Q: What is the target, and which sequences are we starting from?

A: The target is the putative epsilon subunit of an F0F1-type ATP synthase from Carsonella ruddii, possibly one domain of it. The binder is a nanobody, and both chains are numbered sequentially from their first residue.
Target sequence: MKIYIFSENNFFKLENLIIVKIFFKNKSFQIMNNYVPTIGNIDFLFFNLKNKFYKIKLKNSFFVQKKKELKIICDNYEFL
Starting binder: EVQLVESGGGLVQAGGSLRLSCVASGITLGNYLMAWYRQPPGNERDWVATILSSSTTYADSVKGRFTVSRDNAKNTLYLQMNSLEPEDTATYYCWDGRRNIWGQGTLVTVSS

Computed backbone of the complex, before any changes:
């Protein structure tokens, strides 16, 4: 699974994510490859990469998912 | 106090190779998010490559030619550039994604 993060100043891409969860206002959803194309708000992103878990806090953020790609647009982010 | 300093840029002929270095001071790079960007003359800054832990991701235009690596003992991020083309001409920037810190850049010029 691929993730693109677009912040105010730049963007970057991560690939080969195994477990991807999004959180908004205490609700969580796991992102699946066969998920119907969706858009939504997001406060936190969790994922597994190379057997390590990462958590990203996102400010004023929304996501767009289509198949294996998750695009996040945010004001800023912070790895926790 | 926290700085990223790129080096290794210069003039190279098409088909050649260069290795860029990005030395961090005031912070330890660790296994956190780092990236390389480039800004061609008169154009916007483009993403080149990302490293998070040992996982690497590349822009399509450089995939197979460029390799990003990290040496935590030297607190240094590297970009190995092979099979260079004139369109690779740009100022290359190192970026620390955890602290949102940029280096000053190093110029790479690829002549035909």
């Amino acid at each position: 699974m691929k993730i693109y993060i677009f912040s105010e100043n730049n963007f970057f891409k991560l690939e080969n994510l195994i477990i991807v969860k999004i959180f908004f206002k205490n609700k969580s959803f796991q992102i699946m490859n066969n998920y119907v194309p969706t858009i939504g708000n997001i406060d936190f992103l969790f994922f597994n990469l190379k057997n390590k878990f990462y958590k990203i806090k996102l400010k004023n953020s929304f996501f767009v998912q289509k198949k294996k790609e998750l695009k996040i647009i945010c004001d800023n982010y912070e790895f926790l | 106090e926290v700085q990223l300093v790129e080096s290794g840029g210069g003039l190279v002929q098409a088909g050649g190779s260069l290795r860029l270095s990005c030395v961090a001071s005031g912070i330890t790079l660790g296994n956190y998010l780092m990236a390389w960007y480039r800004q061609p003359p008169g154009n916007e800054r483009d993403w080149v490559a990302t490293i998070l832990s040992s996982s690497t991701t590349y822009a399509d235009s450089v995939k197979g030619r460029f390799t990003v690596s990290r040496d935590n003992a030297k607190n240094t991020l590297y970009l190995q550039m092979n099979s260079l083309e004139p369109e690779d001409t740009a100022t290359y920037y190192c970026w620390d994604g955890r602290r949102n810190i940029w280096g000053q850049g190093t110029l790479v010029t690829v002549s035909s």
All structures and binding effects discussed here are computed; none has been measured at the bench.

Q: What does the target's site look like?

A: It is a mostly greasy strand surface with a polar rim. Target residues Phe12, Leu14, Phe47, Leu49, Tyr54, Tyr77 and Phe79 offer hydrophobic or aromatic surface, while Asn10, Lys13, Glu15, Asn16 and the Lys50 to Lys52 stretch offer charge and hydrogen bonds. In the starting model, binder Leu52 sits on the greasy part, helped by Leu33 and Trp95. The starting design is the first current lead.

Q: Take four CDR2 replacements together: Leu52 to Gln, Ser53 to Pro, Ser55 to Asp and Thr57 to Asp. Leu52 packs against target Leu14, Phe47, Leu49, Tyr54 and Phe79; Ser53 grazes Tyr54; Ser55 packs on Leu49 and Lys50; Thr57 packs on Lys13 and Glu15 and hydrogen-bonds to Glu15's backbone. Is this deleterious to binding of the target?

A: Yes, strongly so by prediction, and the current lead stays. The model gives no trustworthy placement for the mutant, so there are no new contacts to read. Polar Gln in a greasy pocket is a likely problem, but the four changes can't be separated.

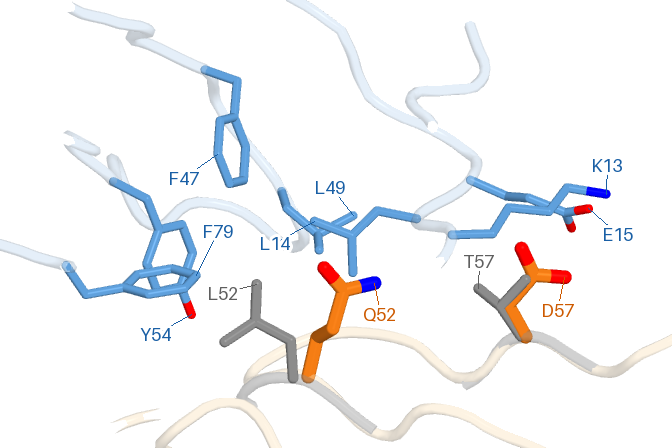
Leu52 to Gln and Thr57 to Asp, laid onto the earlier design's pose near target Lys13, Leu14, Glu15, Phe47, Leu49, Tyr54 and Phe79, with old side chains gray, new ones orange and target residues blue. Throughout, dashed lines are the polar contacts of just the one model drawn; some don't hold up in repeat predictions, and the text doesn't count them.

Q: Next, Gly97 to Asn in CDR3. Gly97 uses its backbone to hydrogen-bond to target Tyr77. Does the mutant lose affinity for the target?

A: No, predicted affinity is roughly preserved, and with no gain the current lead keeps Gly97. Asn97 packs on Tyr77 and hydrogen-bonds to it through its side chain, but binder Trp95 loses its packing on Phe12 and Tyr77. These changes may offset each other.

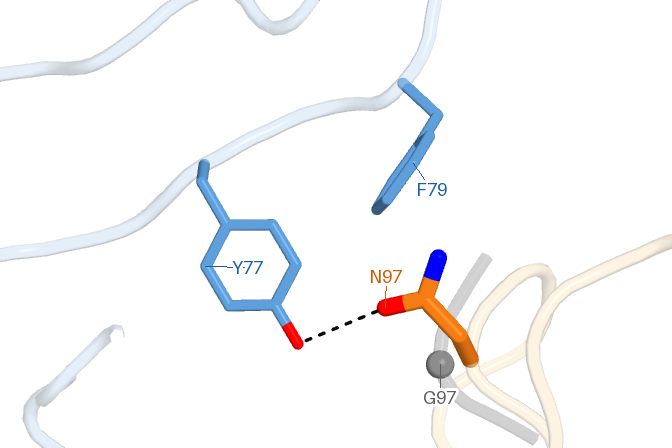
Gly97 to Asn, with target Tyr77 and Phe79.

Q: Now Ser54 to Thr, Ser55 to Gly, Gly97 to Ser and Asn100 to Pro. Ser54 only brushes Lys50, Ser55 packs on Leu49 and Lys50, Gly97 makes its backbone bond to Tyr77, and Asn100 lies lightly against Asn9. Does the set improve binding, or is it a liability?

A: It's a large liability in the predictions, and the current lead is unchanged. The modelled complex is too uncertain to show what replaces the old contacts. Gly55 has no side chain to pack on Leu49, which may contribute, but no single replacement can be blamed.

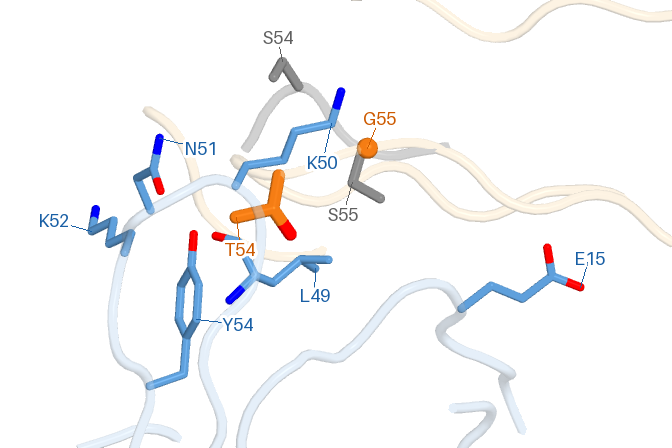
Ser54 to Thr and Ser55 to Gly, laid onto the earlier design's pose near target Glu15, Leu49, Lys50, Asn51, Lys52 and Tyr54.

Q: Consider Leu52 to Phe alone. Leu52 still fills the pocket of Leu14, Phe47, Leu49, Tyr54 and Phe79. What is the impact on the binding strength of this binder?

A: Predicted binding strength decreases, and Leu52 stays in the current lead. No reliable pose emerges, so the new contacts are unknown. Phe is still hydrophobic, so greasiness alone isn't enough; its larger, flat ring probably suits this space less well.

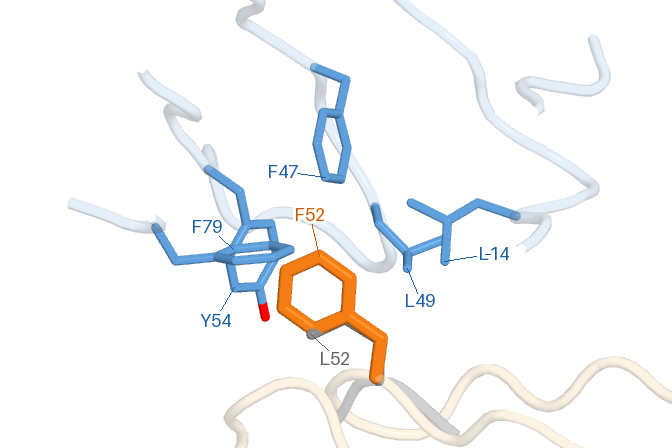
Leu52 to Phe, with target Leu14, Phe47, Leu49, Tyr54 and Phe79.

Q: Try Thr50 to Asn with Thr57 to Ser. Thr50 makes only slight contact with Phe12, Lys13 and Leu14; Thr57 packs on Lys13 and Glu15 and bonds to Glu15's backbone. Does the pair undermine what the current lead already does well?

A: No, it builds on it: binding is predicted to improve, and both replacements carry forward in a new current lead. The Asn50 and Ser57 side chains each hydrogen-bond to Lys13's backbone, and Ser57 also bonds to Glu15's side chain while keeping its packing. Asn100 gains a bond to target Asn10, though Tyr37 gives up its contacts there and Trp47 its packing on Phe12. Small polar groups seem to suit this edge, but the pair's shares are unresolved.

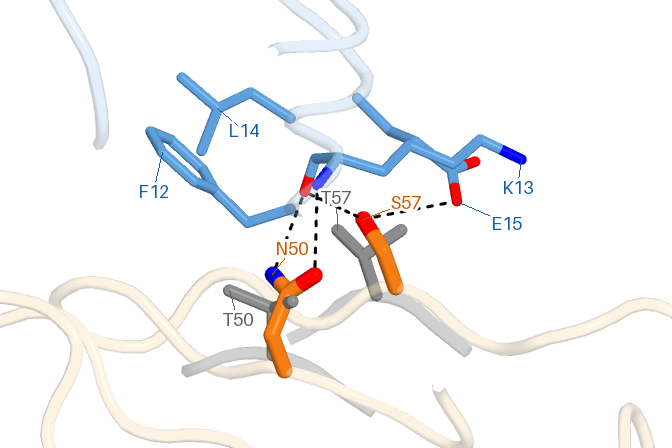
Thr50 to Asn and Thr57 to Ser, with target Phe12, Lys13, Leu14 and Glu15.

Q: What about Ser54 to Lys with Thr56 to Asn? Ser54 brushes Lys50, and Thr56 brushes Glu15. Is this mutant deleterious to binding of the target?

A: Yes, it is predicted to bind less well, so the current lead holds. Both new residues touch the same neighbors just as lightly as before. The contacts don't explain the drop.

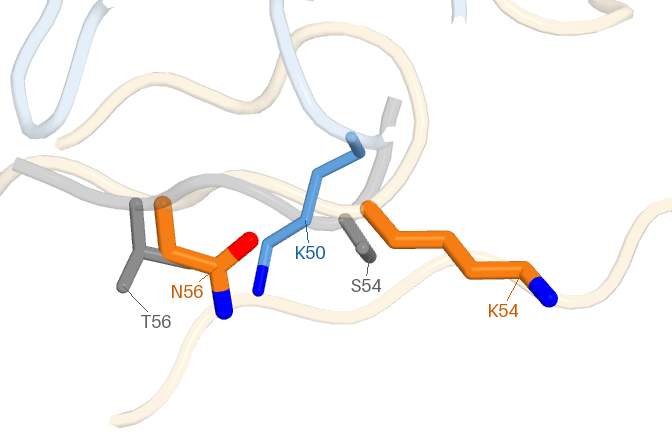
Ser54 to Lys and Thr56 to Asn, with target Lys50.

Q: Leu52 to Tyr comes with Gly97 to Ile. Leu52 fills its greasy pocket, and Gly97 holds Tyr77 through its backbone. Does this mutant lose affinity for the target?

A: Yes, a large loss is predicted, and the current lead keeps Leu52 and Gly97. With no dependable pose, new contacts can't be described. Tyr's bulk and polar hydroxyl may both fit the pocket poorly, though Ile97 could share the blame.

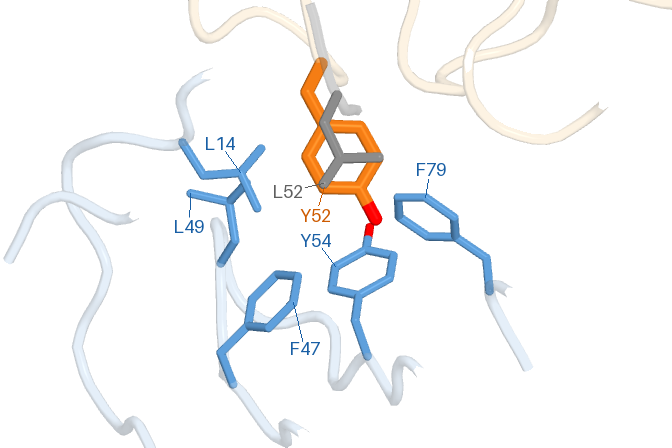
Leu52 to Tyr, with target Leu14, Phe47, Leu49, Tyr54 and Phe79.

Q: Then Leu33 to Phe, in CDR1, with Asn100 to Ser. Leu33 packs on Phe12 and Phe79, and Asn100 now hydrogen-bonds to Asn10. Does this improve binding, or is it a liability?

A: It's a liability by prediction, and the current lead stands. Phe33 keeps both partners and adds Leu14, and Trp102 packs on Asn10. But Ser100 makes no lasting contact, and Gly97's backbone bond to Tyr77 disappears. Lost hydrogen bonding may outweigh the added packing; which replacement costs more is unclear.

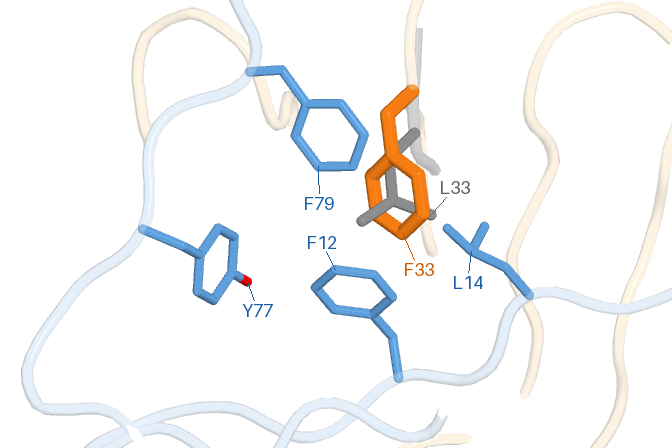
Leu33 to Phe, with target Phe12, Leu14, Tyr77 and Phe79.

Q: Arg98 to Val is a single change in CDR3. Arg98 has no lasting contact with the target. What is its impact on the binding strength of this binder?

A: Predicted binding strength increases, and Val98 joins the current lead. Val98 packs on target Phe79, where Arg98 made no use of the surface. A small hydrophobic side chain likely suits this aromatic neighbor better than a charged one.

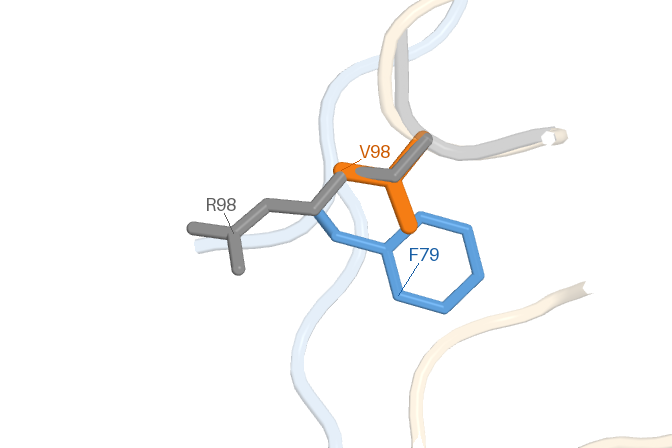
Arg98 to Val, with target Phe79.

Q: Leu52 to Trp is paired with Gly97 to Met. The old residues are the pocket-filling Leu52 and Gly97, with its backbone bond to Tyr77. Does the pair undermine what the current lead already does well?

A: Yes, heavily, according to the predictions, and the current lead doesn't change. The model can't place the mutant with confidence. Trp is far larger than Leu and may overfill the pocket, but Met97 changes at the same time.

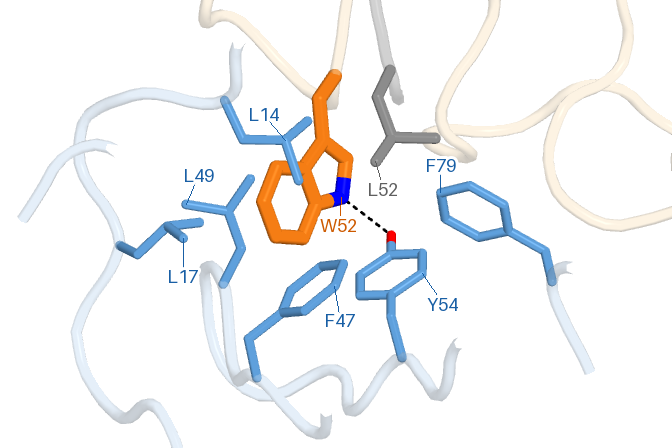
Leu52 to Trp, with target Leu14, Leu17, Phe47, Leu49, Tyr54 and Phe79.

Q: Next are Ser53 to Thr, Ser55 to Ala, Ser57 to Thr and Gly97 to Phe. Ser53 skims Lys50, Lys52 and Tyr54; Ser55 packs on Leu49 and Lys50; Ser57 bonds to Lys13's backbone and to Glu15 while packing on both; Gly97 bonds to Tyr77 through its backbone. Is the set deleterious to binding of the target?

A: Yes, markedly so in the computed ranking, and none of it is kept. No believable interface is available to compare. Phe97 adds much bulk where Gly had none, a possible cause, but the set doesn't isolate it.

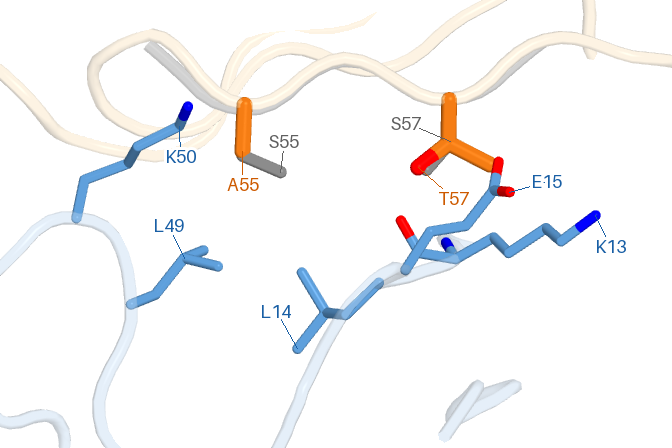
Ser57 to Thr and Ser55 to Ala, laid onto the earlier design's pose near target Lys13, Leu14, Glu15, Leu49 and Lys50.

Q: Another CDR2 set is Asn50 to Leu, Ser53 to Gln, Ser55 to Lys and Ser57 to Asp. Asn50 packs on Phe12 and bonds to Lys13's backbone; Ser53, Ser55 and Ser57 have the contacts just described. Does this mutant lose affinity for the target?

A: Yes, the predicted loss is large, and the current lead remains. Its pose is unresolved. Leu50 can't make Asn50's side-chain hydrogen bond, and Asp57 brings negative charge near Glu15; either may hurt, but neither is tested alone.

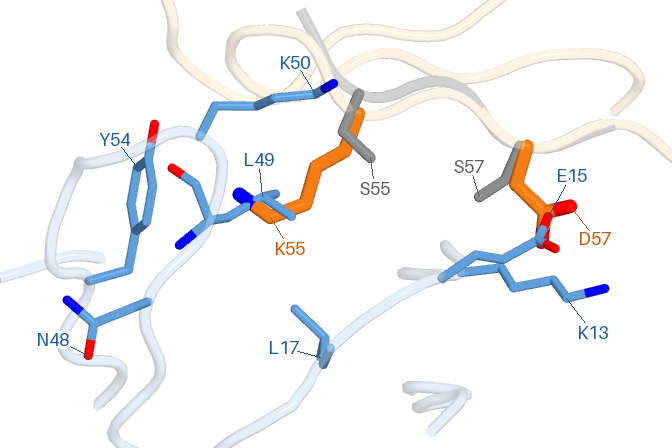
Ser55 to Lys and Ser57 to Asp, laid onto the earlier design's pose near target Lys13, Glu15, Leu17, Asn48, Leu49, Lys50 and Tyr54.

Q: Now Leu52 to Val, Ser53 to Thr, Gly97 to Arg and Val98 to Ser. Leu52 fills the pocket, Ser53 skims Lys50, Lys52 and Tyr54, Gly97 bonds to Tyr77 through its backbone, and Val98 packs on Phe79. Does this improve binding, or is it a liability?

A: It's a severe liability as modelled, and the current lead survives intact. No firm pose shows the new contacts. Ser98 gives up hydrophobic surface beside Phe79, a plausible cost, but the other three changes are entangled with it.

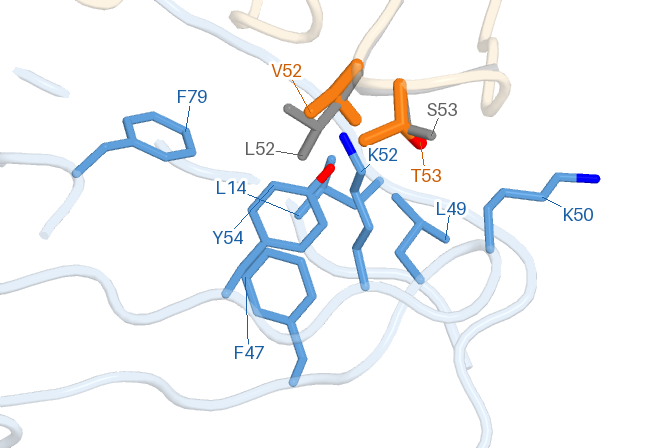
Leu52 to Val and Ser53 to Thr, laid onto the earlier design's pose near target Leu14, Phe47, Leu49, Lys50, Lys52, Tyr54 and Phe79.

Q: Take Asn31 to Ser, Tyr32 to Asp, Leu52 to Ile and Ser53 to Asp. Asn31 grazes Lys52 and Tyr54, Tyr32 has no lasting contact, Leu52 fills the pocket, and Ser53 skims Lys50, Lys52 and Tyr54. What is the impact on the binding strength of this binder?

A: Predicted binding strength increases, and all four replacements enter the new current lead. Ile52 keeps every pocket partner. Ser31 hydrogen-bonds to Lys52 and Tyr54, while Asp53 packs on Leu49, Asn51 and Tyr54 and bonds to Asn51 and to the backbones of Lys50 and Asn51. Both also bond to Tyr54 through their own backbones. Ser55 gains bonds to Glu15's backbone and Asn16 but loses its packing on Lys50; Asn50 loses Phe12, and Ser57 loses Lys13's backbone. The new polar contacts probably help, though credit can't be divided; Asp32 still touches nothing steadily.

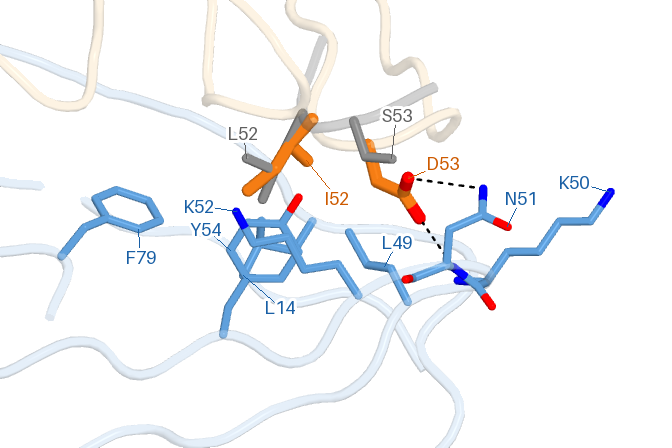
Leu52 to Ile and Ser53 to Asp, with target Leu14, Leu49, Lys50, Asn51, Lys52, Tyr54 and Phe79.

Q: Ser57 to His is tested alone. Ser57 packs on Lys13 and Glu15 and hydrogen-bonds to Glu15. Does it undermine what the current lead already does well?

A: Yes, a large loss is predicted, so Ser57 stays. His57 packs on Lys13, Leu14 and Glu15 but drops the hydrogen bond. Elsewhere, Ser31 loses its bonds to Tyr54, and Ile52 its packing on Phe47. The bulkier ring may disturb the neighboring fit.

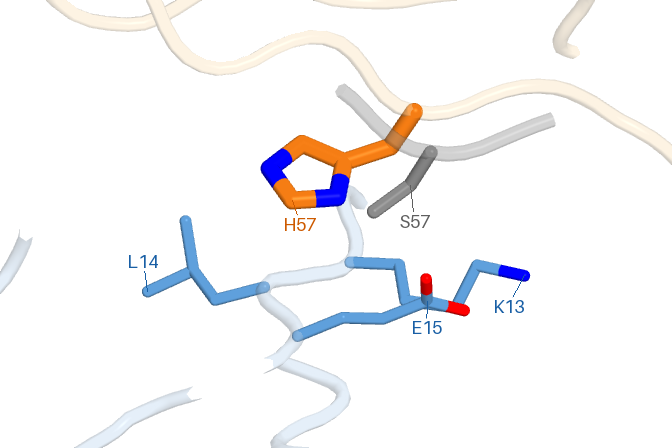
Ser57 to His, with target Lys13, Leu14 and Glu15.

Q: And Ile52 to Glu, also alone? Ile52 packs on Leu14, Phe47, Leu49, Tyr54 and Phe79. Is it deleterious to binding of the target?

A: Yes, very much so by prediction, and Ile52 remains in the current lead. The mutant has no pose worth interpreting. Placing a negative charge among greasy side chains is the likely problem.

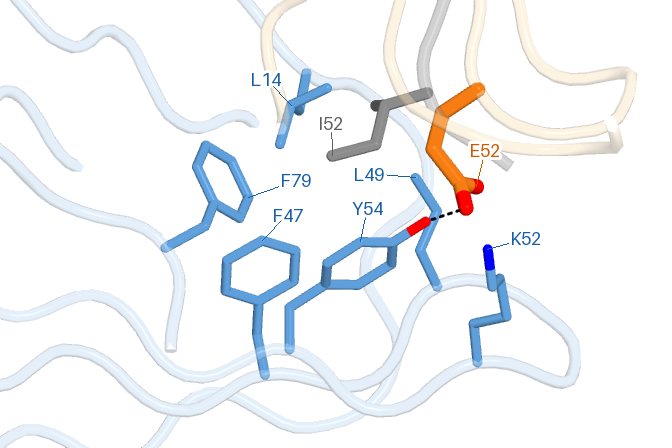
Ile52 to Glu, with target Leu14, Phe47, Leu49, Lys52, Tyr54 and Phe79.

Q: Consider Ser55 to His with Thr56 to His. Ser55 packs on Leu49 and bonds to Glu15's backbone and Asn16; Thr56 only grazes Glu15. Does this mutant lose affinity for the target?

A: Yes, some affinity is predicted to be lost, and the current lead stays. His55 keeps Leu49 and Glu15's backbone but loses Asn16, and His56 makes no lasting contact. Asn50 regains Phe12 and Ser57 regains Lys13's backbone, yet Ser57 loses its bond to Glu15 and Ile52 its packing on Phe47. Two larger rings may fit this edge less well than Ser and Thr.

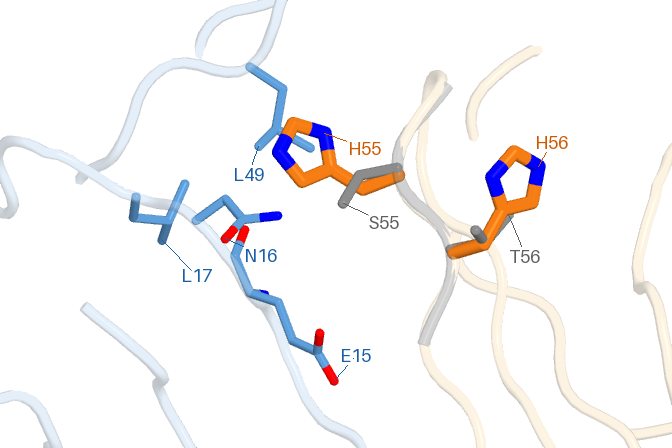
Ser55 to His and Thr56 to His, with target Glu15, Asn16, Leu17 and Leu49.

Q: Which design leads overall?

A: It is the current lead carrying Ser31, Asp32, Asn50, Ile52, Asp53, Ser57 and Val98, predicted to bind far better than the start.
Final binder: EVQLVESGGGLVQAGGSLRLSCVASGITLGSDLMAWYRQPPGNERDWVANIIDSSTSYADSVKGRFTVSRDNAKNTLYLQMNSLEPEDTATYYCWDGVRNIWGQGTLVTVSS

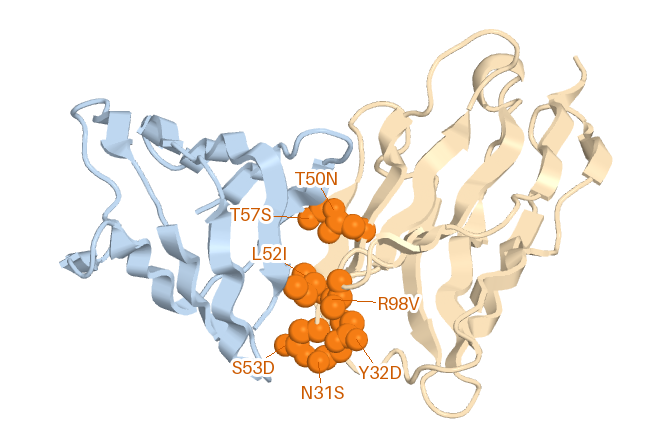
The whole final complex, with the target pale blue, the binder pale orange and the side chains that differ from the start shown as orange spheres.

Q: So what does this target want from a binder?

A: The predictions favor a greasy center with a small, polar edge. Position 52 is central and wants an aliphatic side chain: Leu and Ile both serve, while Phe and Glu each fail alone. Gln, Tyr, Trp and Val appear only in failed combinations, so their own effects are less certain. Leu33 and Trp95 support this core, and Val98 adds useful packing on Phe79.

Around it, Ser31, Asn50, Asp53, Ser55 and Ser57 supply hydrogen bonds to the target's polar rim. Position 57 favors a small hydroxyl residue, and His there is costly by itself. At 55, every departure from Ser sits in a losing mutant, but always alongside other changes. Asn100 bonds to Asn10 and is best kept, with the same caution.

Gly97 matters for its backbone bond to Tyr77. Asn is tolerated there, while Ser, Ile, Met, Phe and Arg occur only in failed groups. Above all, avoid charge or oversized rings in the position 52 pocket, and bulk at 57.